# Fitting a nanobody to the helical face of a RelE/StbE toxin

The surface this binder covers is built from helices, with nonpolar side chains lying among acidic and polar ones. It belongs to a bacterial mRNA interferase toxin of the RelE/StbE family, part of a type II toxin-antitoxin system. The binder is a nanobody (VHH). All structures and effects described here come from computer prediction, not measurement.

Target sequence: MDVIWEPEAEADLDSILEYIAKDNIEAAIYVTNEIYQQVSMMLAPVSRRGKKGRVAGTMELVILRTPYIAVYAKKGPLLRIIKVLHGSEVLRFGALKVR

Starting nanobody: QVQLQESGGGLVQAGGSLRLSCAASGRTSSLVAVGWFRQAPGKEREFVATVIGPAGVIVYADFVKGRFTLSRDNAKNMVYLQMNSLKPEDTAVYYCGAGRNWLQVRDASNYDYWGQGTQVTVSS

This is the structural model for those sequences.
Amino acid sequence: MDVIWEPEAEADLDSILEYIAKDNIEAAIYVTNEIYQQVSMMLAPVSRRGKKGRVAGTMELVILRTPYIAVYAKKGPLLRIIKVLHGSEVLRFGALKVR
Amino acid sequence: QVQLQESGGGLVQAGGSLRLSCAASGRTSSLVAVGWFRQAPGKEREFVATVIGPAGVIVYADFVKGRFTLSRDNAKNMVYLQMNSLKPEDTAVYYCGAGRNWLQVRDASNYDYWGQGTQVTVSS
Repeated sequence: MDVIWEPEAEADLDSILEYIAKDNIEAAIYVTNEIYQQVSMMLAPVSRRGKKGRVAGTMELVILRTPYIAVYAKKGPLLRIIKVLHGSEVLRFGALKVR
Repeated sequence: QVQLQESGGGLVQAGGSLRLSCAASGRTSSLVAVGWFRQAPGKEREFVATVIGPAGVIVYADFVKGRFTLSRDNAKNMVYLQMNSLKPEDTAVYYCGAGRNWLQVRDASNYDYWGQGTQVTVSS
């Protein structure tokens, strides 16, 4: 099973990196590494899994030690990372996708 | 496959400047970190600088102290290392490395692709 980052999710990671790096480059690397690592750890047989997402067909993984959530979907042997959002933005993302 | 080609090395007097270039070709869309390491004879590869992510956040080794500047030209798939105020201690083979994530970006093991290196020699 592999992780595929959708272009929008890659852009989200980059925006998070850039935003935090303006104040603290080391914190920016730490936070984005936590997101990347915790998403990757979902591939392990015994691993923390996300919960049912607000958008049908998606799951949400809370990224521990950060305020971020990864929105993903399992598509056959692939985990597709759709968005990375600050927790406060998840409802807006859900409303947009439900249409 | 990704191929990296360094250029711009050479012999320079202490206090002088060189600009190293790294050209990336092949399937570069998965690359999210491109950086420079250096290796003097008998030593391990030492981190110099890297640029990460589409926004281009740059990380430098402490010894750089503003003497080197990393830049990136995405249109040309080029990464440049401008080296100023060169010292004899900067003498090394400089390698361009590229990685698919920014985990441990200061560690050579993070980088999956490497160029063949370009020699920088700084005379006193």

Residues are numbered sequentially along each chain, not by an antibody scheme. At the outset, the binder's CDR2 loop lies against the target's Asp14, Leu17, Glu18 and Ala21, while CDR3 reaches Leu13, Glu26, Thr32, Asn33 and Tyr36. Each candidate makes one swap in the baseline, the best design so far.

## Gly53Lys

The binder's Gly53, in CDR2, only grazes the target's Asp14. Does lysine here make a tighter or a looser binder?

Looser, by prediction, and the candidate cannot be placed on the target with confidence. A positive charge near aspartate looks attractive, but the loop may need glycine's small size or backbone freedom.

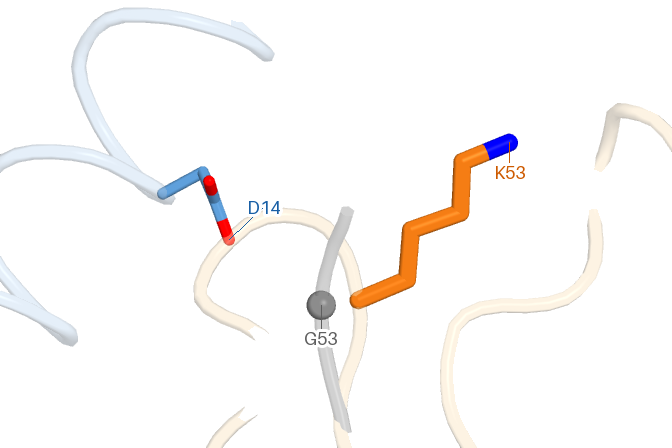
Gly53Lys laid onto the earlier design's pose beside Asp14, with old side chains in gray, new ones in orange and target residues in blue. These views use one predicted model apiece and draw its polar contacts as dashes; the text follows the consensus of the predictions, so the two can differ.

## Ile58Leu

Ile58, also in CDR2, brushes the target's Ile25. How does a candidate with leucine compare with the baseline?

Its predicted affinity matches closely, and the baseline stays. Leucine brushes Ile25 too, and so light a contact probably cannot distinguish the isomers.

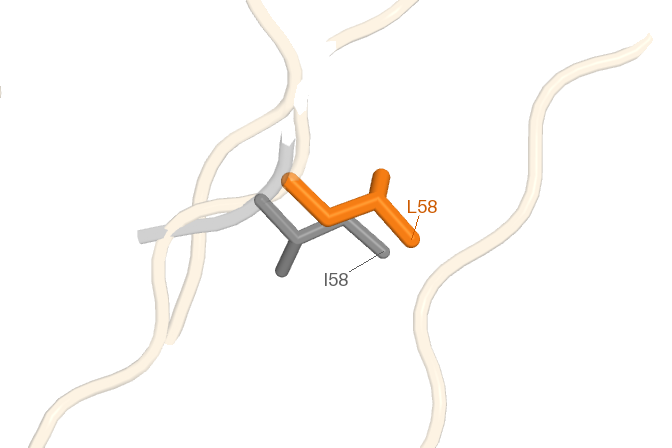
Ile58Leu, with no target residue close enough to draw.

## Gly56Asn

Gly56 in CDR2 has no lasting contact with the target. Is asparagine a favourable change?

It is predicted to be neutral, so glycine stays. The candidate's pose is uncertain, however, which makes this weak evidence that the position tolerates a side chain.

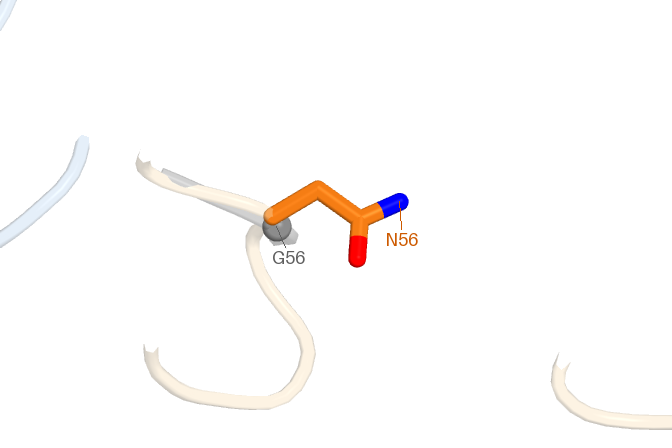
Gly56Asn, with no target residue near enough to show.

## Val59Lys

Val59 in CDR2 lightly touches the target's Ile25 and Ile29. What does lysine do to affinity?

Predicted affinity decreases, and no reliable pose emerges. The isoleucines form a greasy patch that probably suits a compact nonpolar neighbour better than a long, charged one.

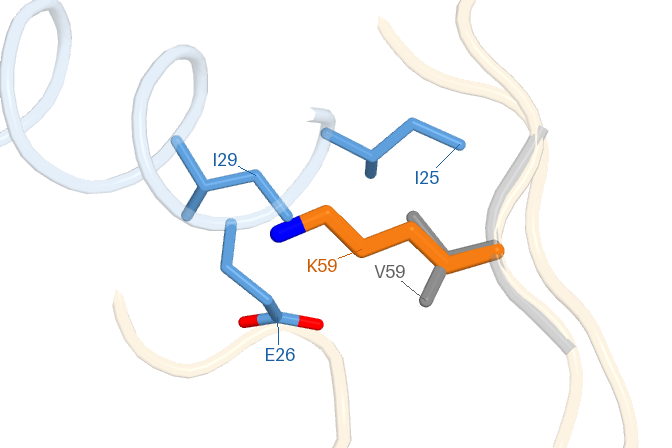
Val59Lys laid onto the earlier design's pose, with the target's Ile25, Glu26 and Ile29.

## Gly53Phe

Back at Gly53, on the fringe of the target's Asp14, does phenylalanine tighten or loosen binding?

Modelled binding loosens, and the pose is doubtful. Lysine and phenylalanine differ in chemistry but share a result, suggesting that their bulk, or the loss of glycine's flexibility, is the trouble.

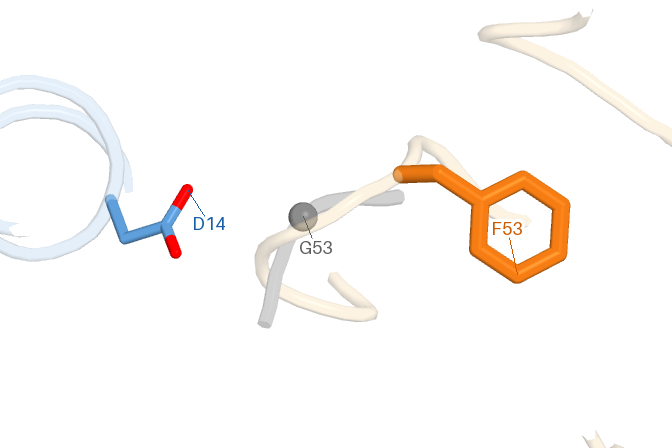
Gly53Phe beside the target's Asp14.

## Asp107Ile

Asp107 in CDR3 makes no steady contact with the target. How does isoleucine measure up?

It is predicted to outperform the baseline by a wide margin, and the swap is carried forward. Ile107 has no steady contact either, but its surroundings shift. The binder's Val57 now rests against the target's Glu18 and the backbone of its Gln104 hydrogen-bonds to Asn33, while its Leu103 leaves Asn33.

The effect therefore seems indirect. Isoleucine may settle CDR3 differently, or removing a negative charge may ease the approach to an acid-rich surface.

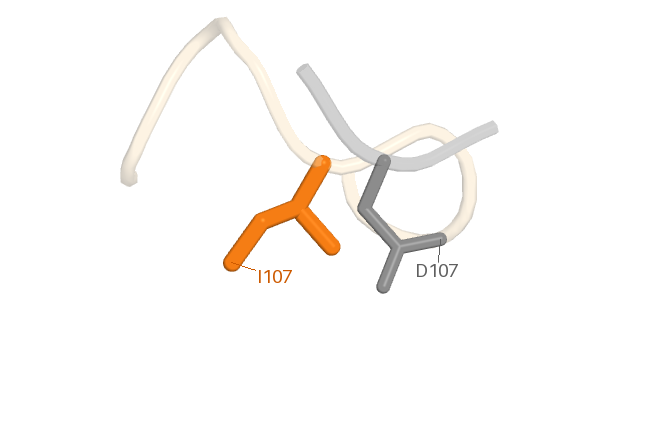
Asp107Ile, with no target residue within drawing distance.

## Asn101Thr

Asn101 in CDR3 leans on the target's Tyr36. Would threonine, another small polar residue, be favourable?

No, the prediction is unfavourable. Threonine still meets Tyr36, so the contacts do not explain the decline.

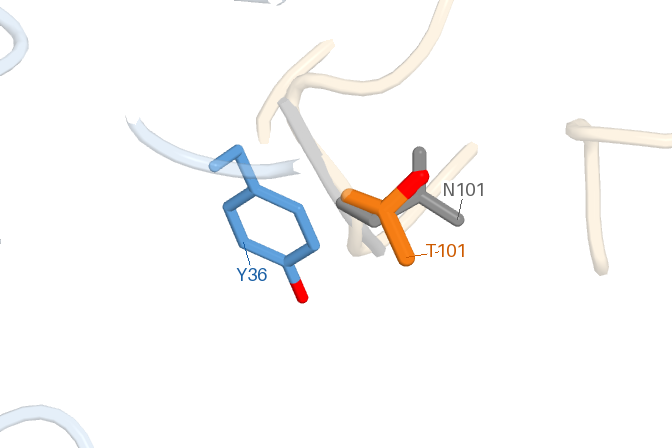
Asn101Thr against the target's Tyr36.

## Val57Leu

Val57 in CDR2 nestles against the target's Leu17, Glu18 and Ala21. How does the slightly larger leucine affect affinity?

Computed affinity falls sharply, and the binder's placement becomes uncertain. Valine probably fills the space beside the small Ala21 already, so a longer side chain could push the loop off the helix. A chemically conservative swap can be costly where the fit is close.

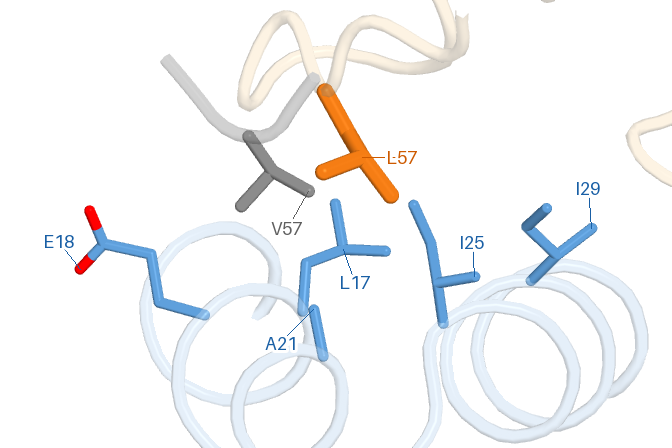
Val57Leu among the target's Leu17, Glu18, Ala21, Ile25 and Ile29.

## Asn101Tyr

Tyrosine at position 101 puts a ring where asparagine meets the target's Tyr36. Is this candidate tighter or looser?

Neither, as its expected affinity matches the baseline, which stays. Tyr101 keeps the Tyr36 contact, and the binder's neighbouring Trp102 gains a hydrogen bond to Glu10 and a contact with Leu17. There is evidently room for a ring, but added contacts need not improve a design.

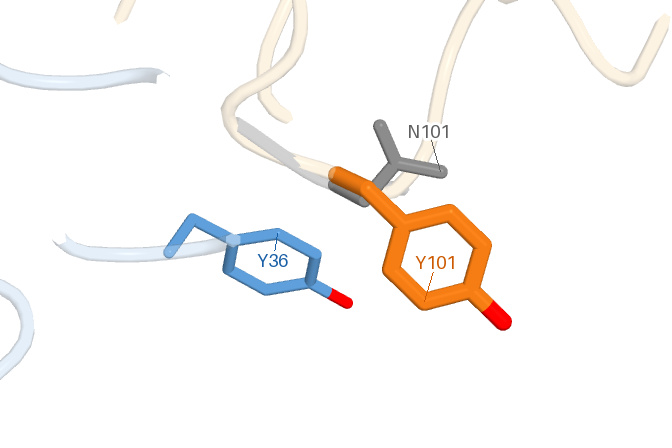
Asn101Tyr next to the target's Tyr36.

## Asn101Leu

Leucine is close in shape to Asn101 but nonpolar. How does it compare as a partner for the target's Tyr36?

It falls far short in predicted affinity, although it still lies against Tyr36. The contacts offer no explanation, and size alone cannot, since the larger tyrosine is tolerated.

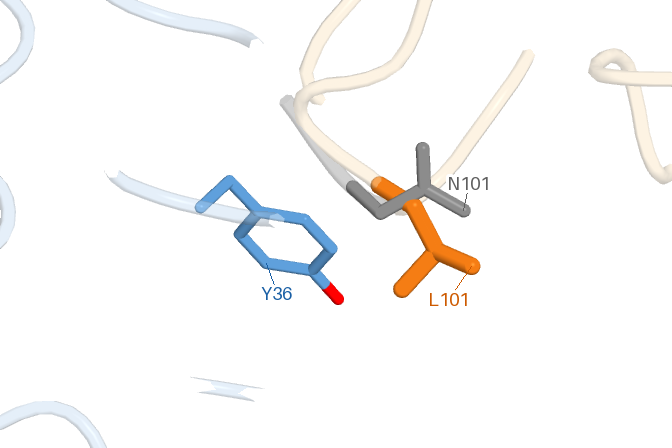
Asn101Leu alongside the target's Tyr36.

## Leu103Thr

Leu103 in CDR3 rests on the target's Tyr36 and Gln37. Is a swap to threonine favourable?

It is unfavourable in the model. Threonine keeps Tyr36 but no longer reaches Gln37. It also branches at the beta carbon, right beside the backbone, which may restrict the loop's shape.

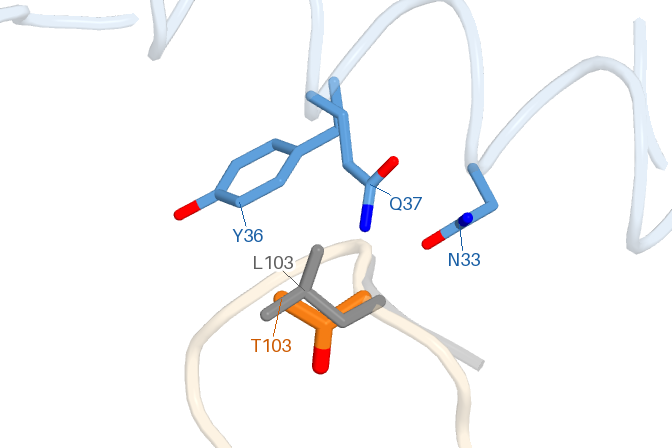
Leu103Thr with the target's Asn33, Tyr36 and Gln37.

## Ala55Ser

Ala55 in CDR2 touches the target's Glu18 and hydrogen-bonds through its backbone to Asp14. What effect does serine have?

Predicted affinity increases, and Ser55 joins Ile107 in the baseline. Serine keeps alanine's contacts and adds a side-chain hydrogen bond to Asp14. That probably explains the gain, since a hydroxyl is a good donor to a carboxylate and takes little extra room.

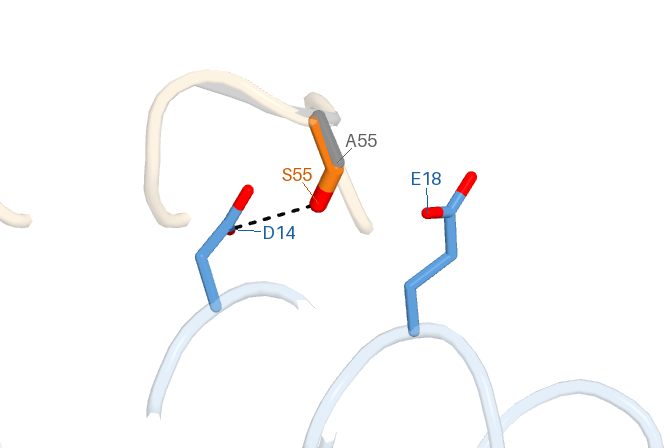
Ala55Ser beside the target's Asp14 and Glu18.

## Leu103Ile

Isoleucine rearranges the atoms of Leu103, which lies against the target's Tyr36 and Gln37. Tighter or looser?

The prediction is much looser. Ile103 holds Tyr36 but loses Gln37, and the change spreads. The binder's Trp102 gains contact with Leu17 and Thr32, including a hydrogen bond to the latter. Meanwhile its Val57 leaves Glu18, its Val59 leaves Ile25, and its Gln104 loses the backbone bond to Asn33. Like threonine, isoleucine is beta-branched, and that shape may disturb how the binder sits.

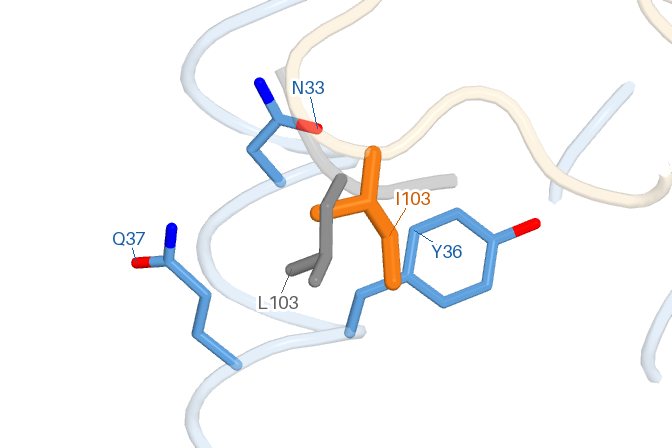
Leu103Ile with the target's Asn33, Tyr36 and Gln37.

## Leu103Ser

Serine removes most of the side chain with which Leu103 meets the target's Tyr36 and Gln37. How does this candidate compare?

It closely matches the baseline in modelled affinity, and leucine stays. Serine also keeps Tyr36 and loses Gln37, so that loss alone cannot explain the threonine and isoleucine results. Beta branching fits better, because both have it while leucine and serine do not.

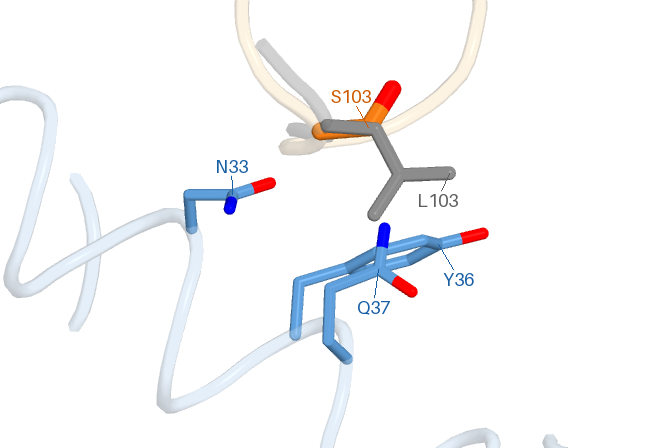
Leu103Ser near the target's Asn33, Tyr36 and Gln37.

## Gln104Asn

Gln104 in CDR3 lies against the target's Asn33 and hydrogen-bonds to it through the backbone. Is shortening it to asparagine favourable?

Yes, it is predicted to be, and Asn104 enters the baseline. The backbone bond survives, while the residue now packs against Ile29 instead of Asn33. The binder's Trp102 also gains a hydrogen bond to Glu10. That bond appears with Asn101Tyr too, without benefit, so the shorter amide's fit beside Ile29 may matter more.

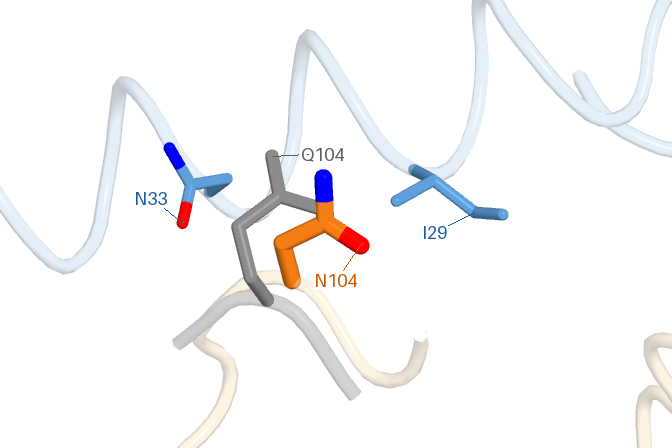
Gln104Asn with the target's Ile29 and Asn33.

## Asn101Lys

Asn101 still rests against the target's Tyr36. What does a long, positively charged lysine do here?

It has no discernible effect on predicted affinity, and asparagine stays. Lysine touches Tyr36, as does every residue tried here. Those with a polar tip beyond the beta carbon fare better than threonine or leucine, but the contacts do not show why.

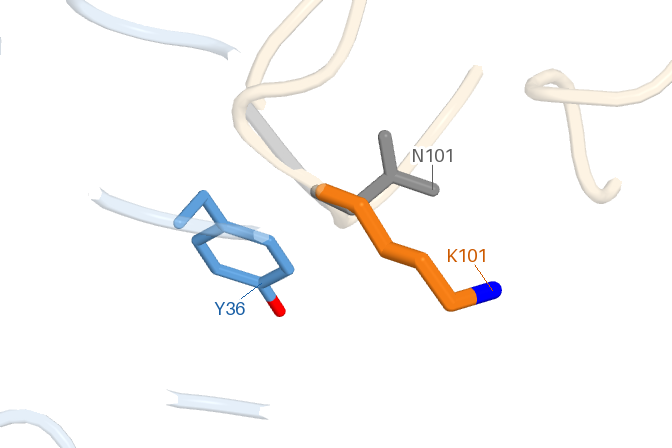
Asn101Lys against the target's Tyr36.

## Ile58Leu on the updated baseline

With Ser55, Asn104 and Ile107 in place, the binder's Ile58 still only skims the target's Ile25. Is leucine now tighter or looser?

Neither, according to the prediction, so isoleucine stays. Leucine makes the same glancing contact, and the repeated result suggests this position is peripheral.

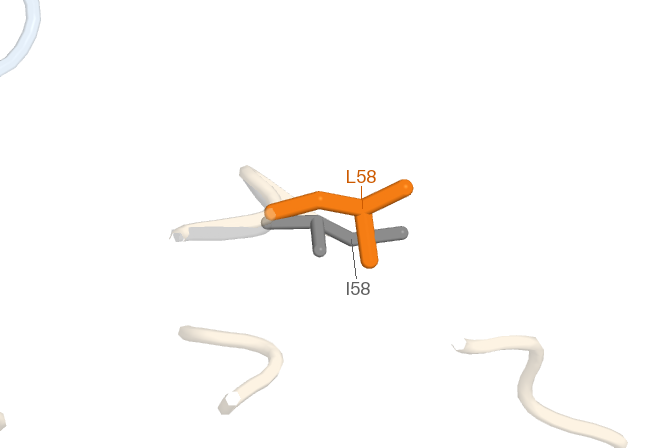
Ile58Leu on the updated baseline, with no target residue close enough to draw.

## Ile52Glu

Ile52 in CDR2 presses against the target's Leu17. How does glutamate compare?

It falls far short in computed affinity, and no dependable pose is found. The swap probably trades a nonpolar contact for a charge that is costly to bury against leucine, on a surface already rich in acids.

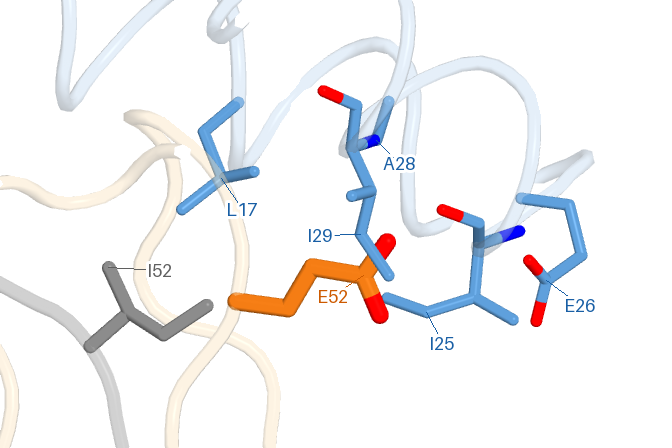
Ile52Glu laid onto the earlier design's pose, with the target's Leu17, Ile25, Glu26, Ala28 and Ile29.

## The resulting design

The best design overall carries Ala55Ser, Gln104Asn and Asp107Ile. It is predicted to bind far better than the starting nanobody, and its interface is modelled with confidence.

Final nanobody: QVQLQESGGGLVQAGGSLRLSCAASGRTSSLVAVGWFRQAPGKEREFVATVIGPSGVIVYADFVKGRFTLSRDNAKNMVYLQMNSLKPEDTAVYYCGAGRNWLNVRIASNYDYWGQGTQVTVSS

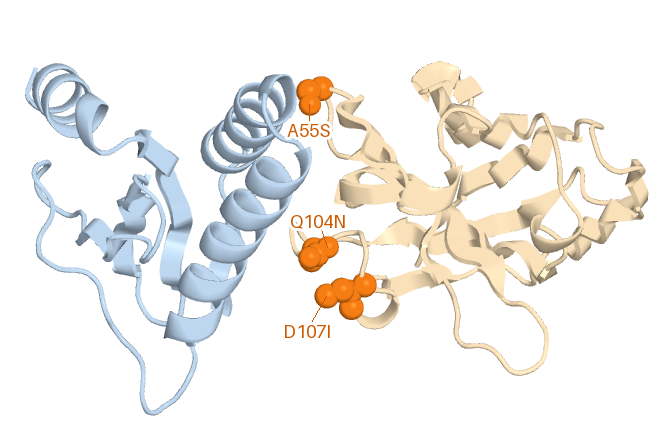
The whole final complex, with the target in pale blue, the binder in pale orange and the side chains that differ from the start as orange spheres.

## What this target wants from a binder

The predictions favour closely fitted nonpolar side chains in CDR2: Ile52 on the target's Leu17, Val57 against Leu17, Glu18 and Ala21, and Val59 on Ile25 and Ile29. At the target's Asp14, they favour a small hydrogen-bond donor, Ser55, with the binder's Pro54 packed alongside and glycine kept at 53.

In CDR3, the binder's Trp102 spans the target's Leu13, Asp14 and Tyr36 and hydrogen-bonds to Glu10, while its Arg106 forms a salt bridge with Glu26. These residues, like Pro54, are never varied, so their importance is inferred from the structure alone. The predictions prefer asparagine to glutamine at 104, beside the target's Ile29 and Asn33, and strongly prefer isoleucine to aspartate at 107, despite its lack of steady contact. Facing the target's Tyr36, they accept asparagine, tyrosine or lysine at 101, and leucine or serine at 103.

They disfavour glutamate at 52, bulk at 53, the longer leucine at 57, lysine at 59, threonine or leucine at 101, and beta-branched side chains at 103.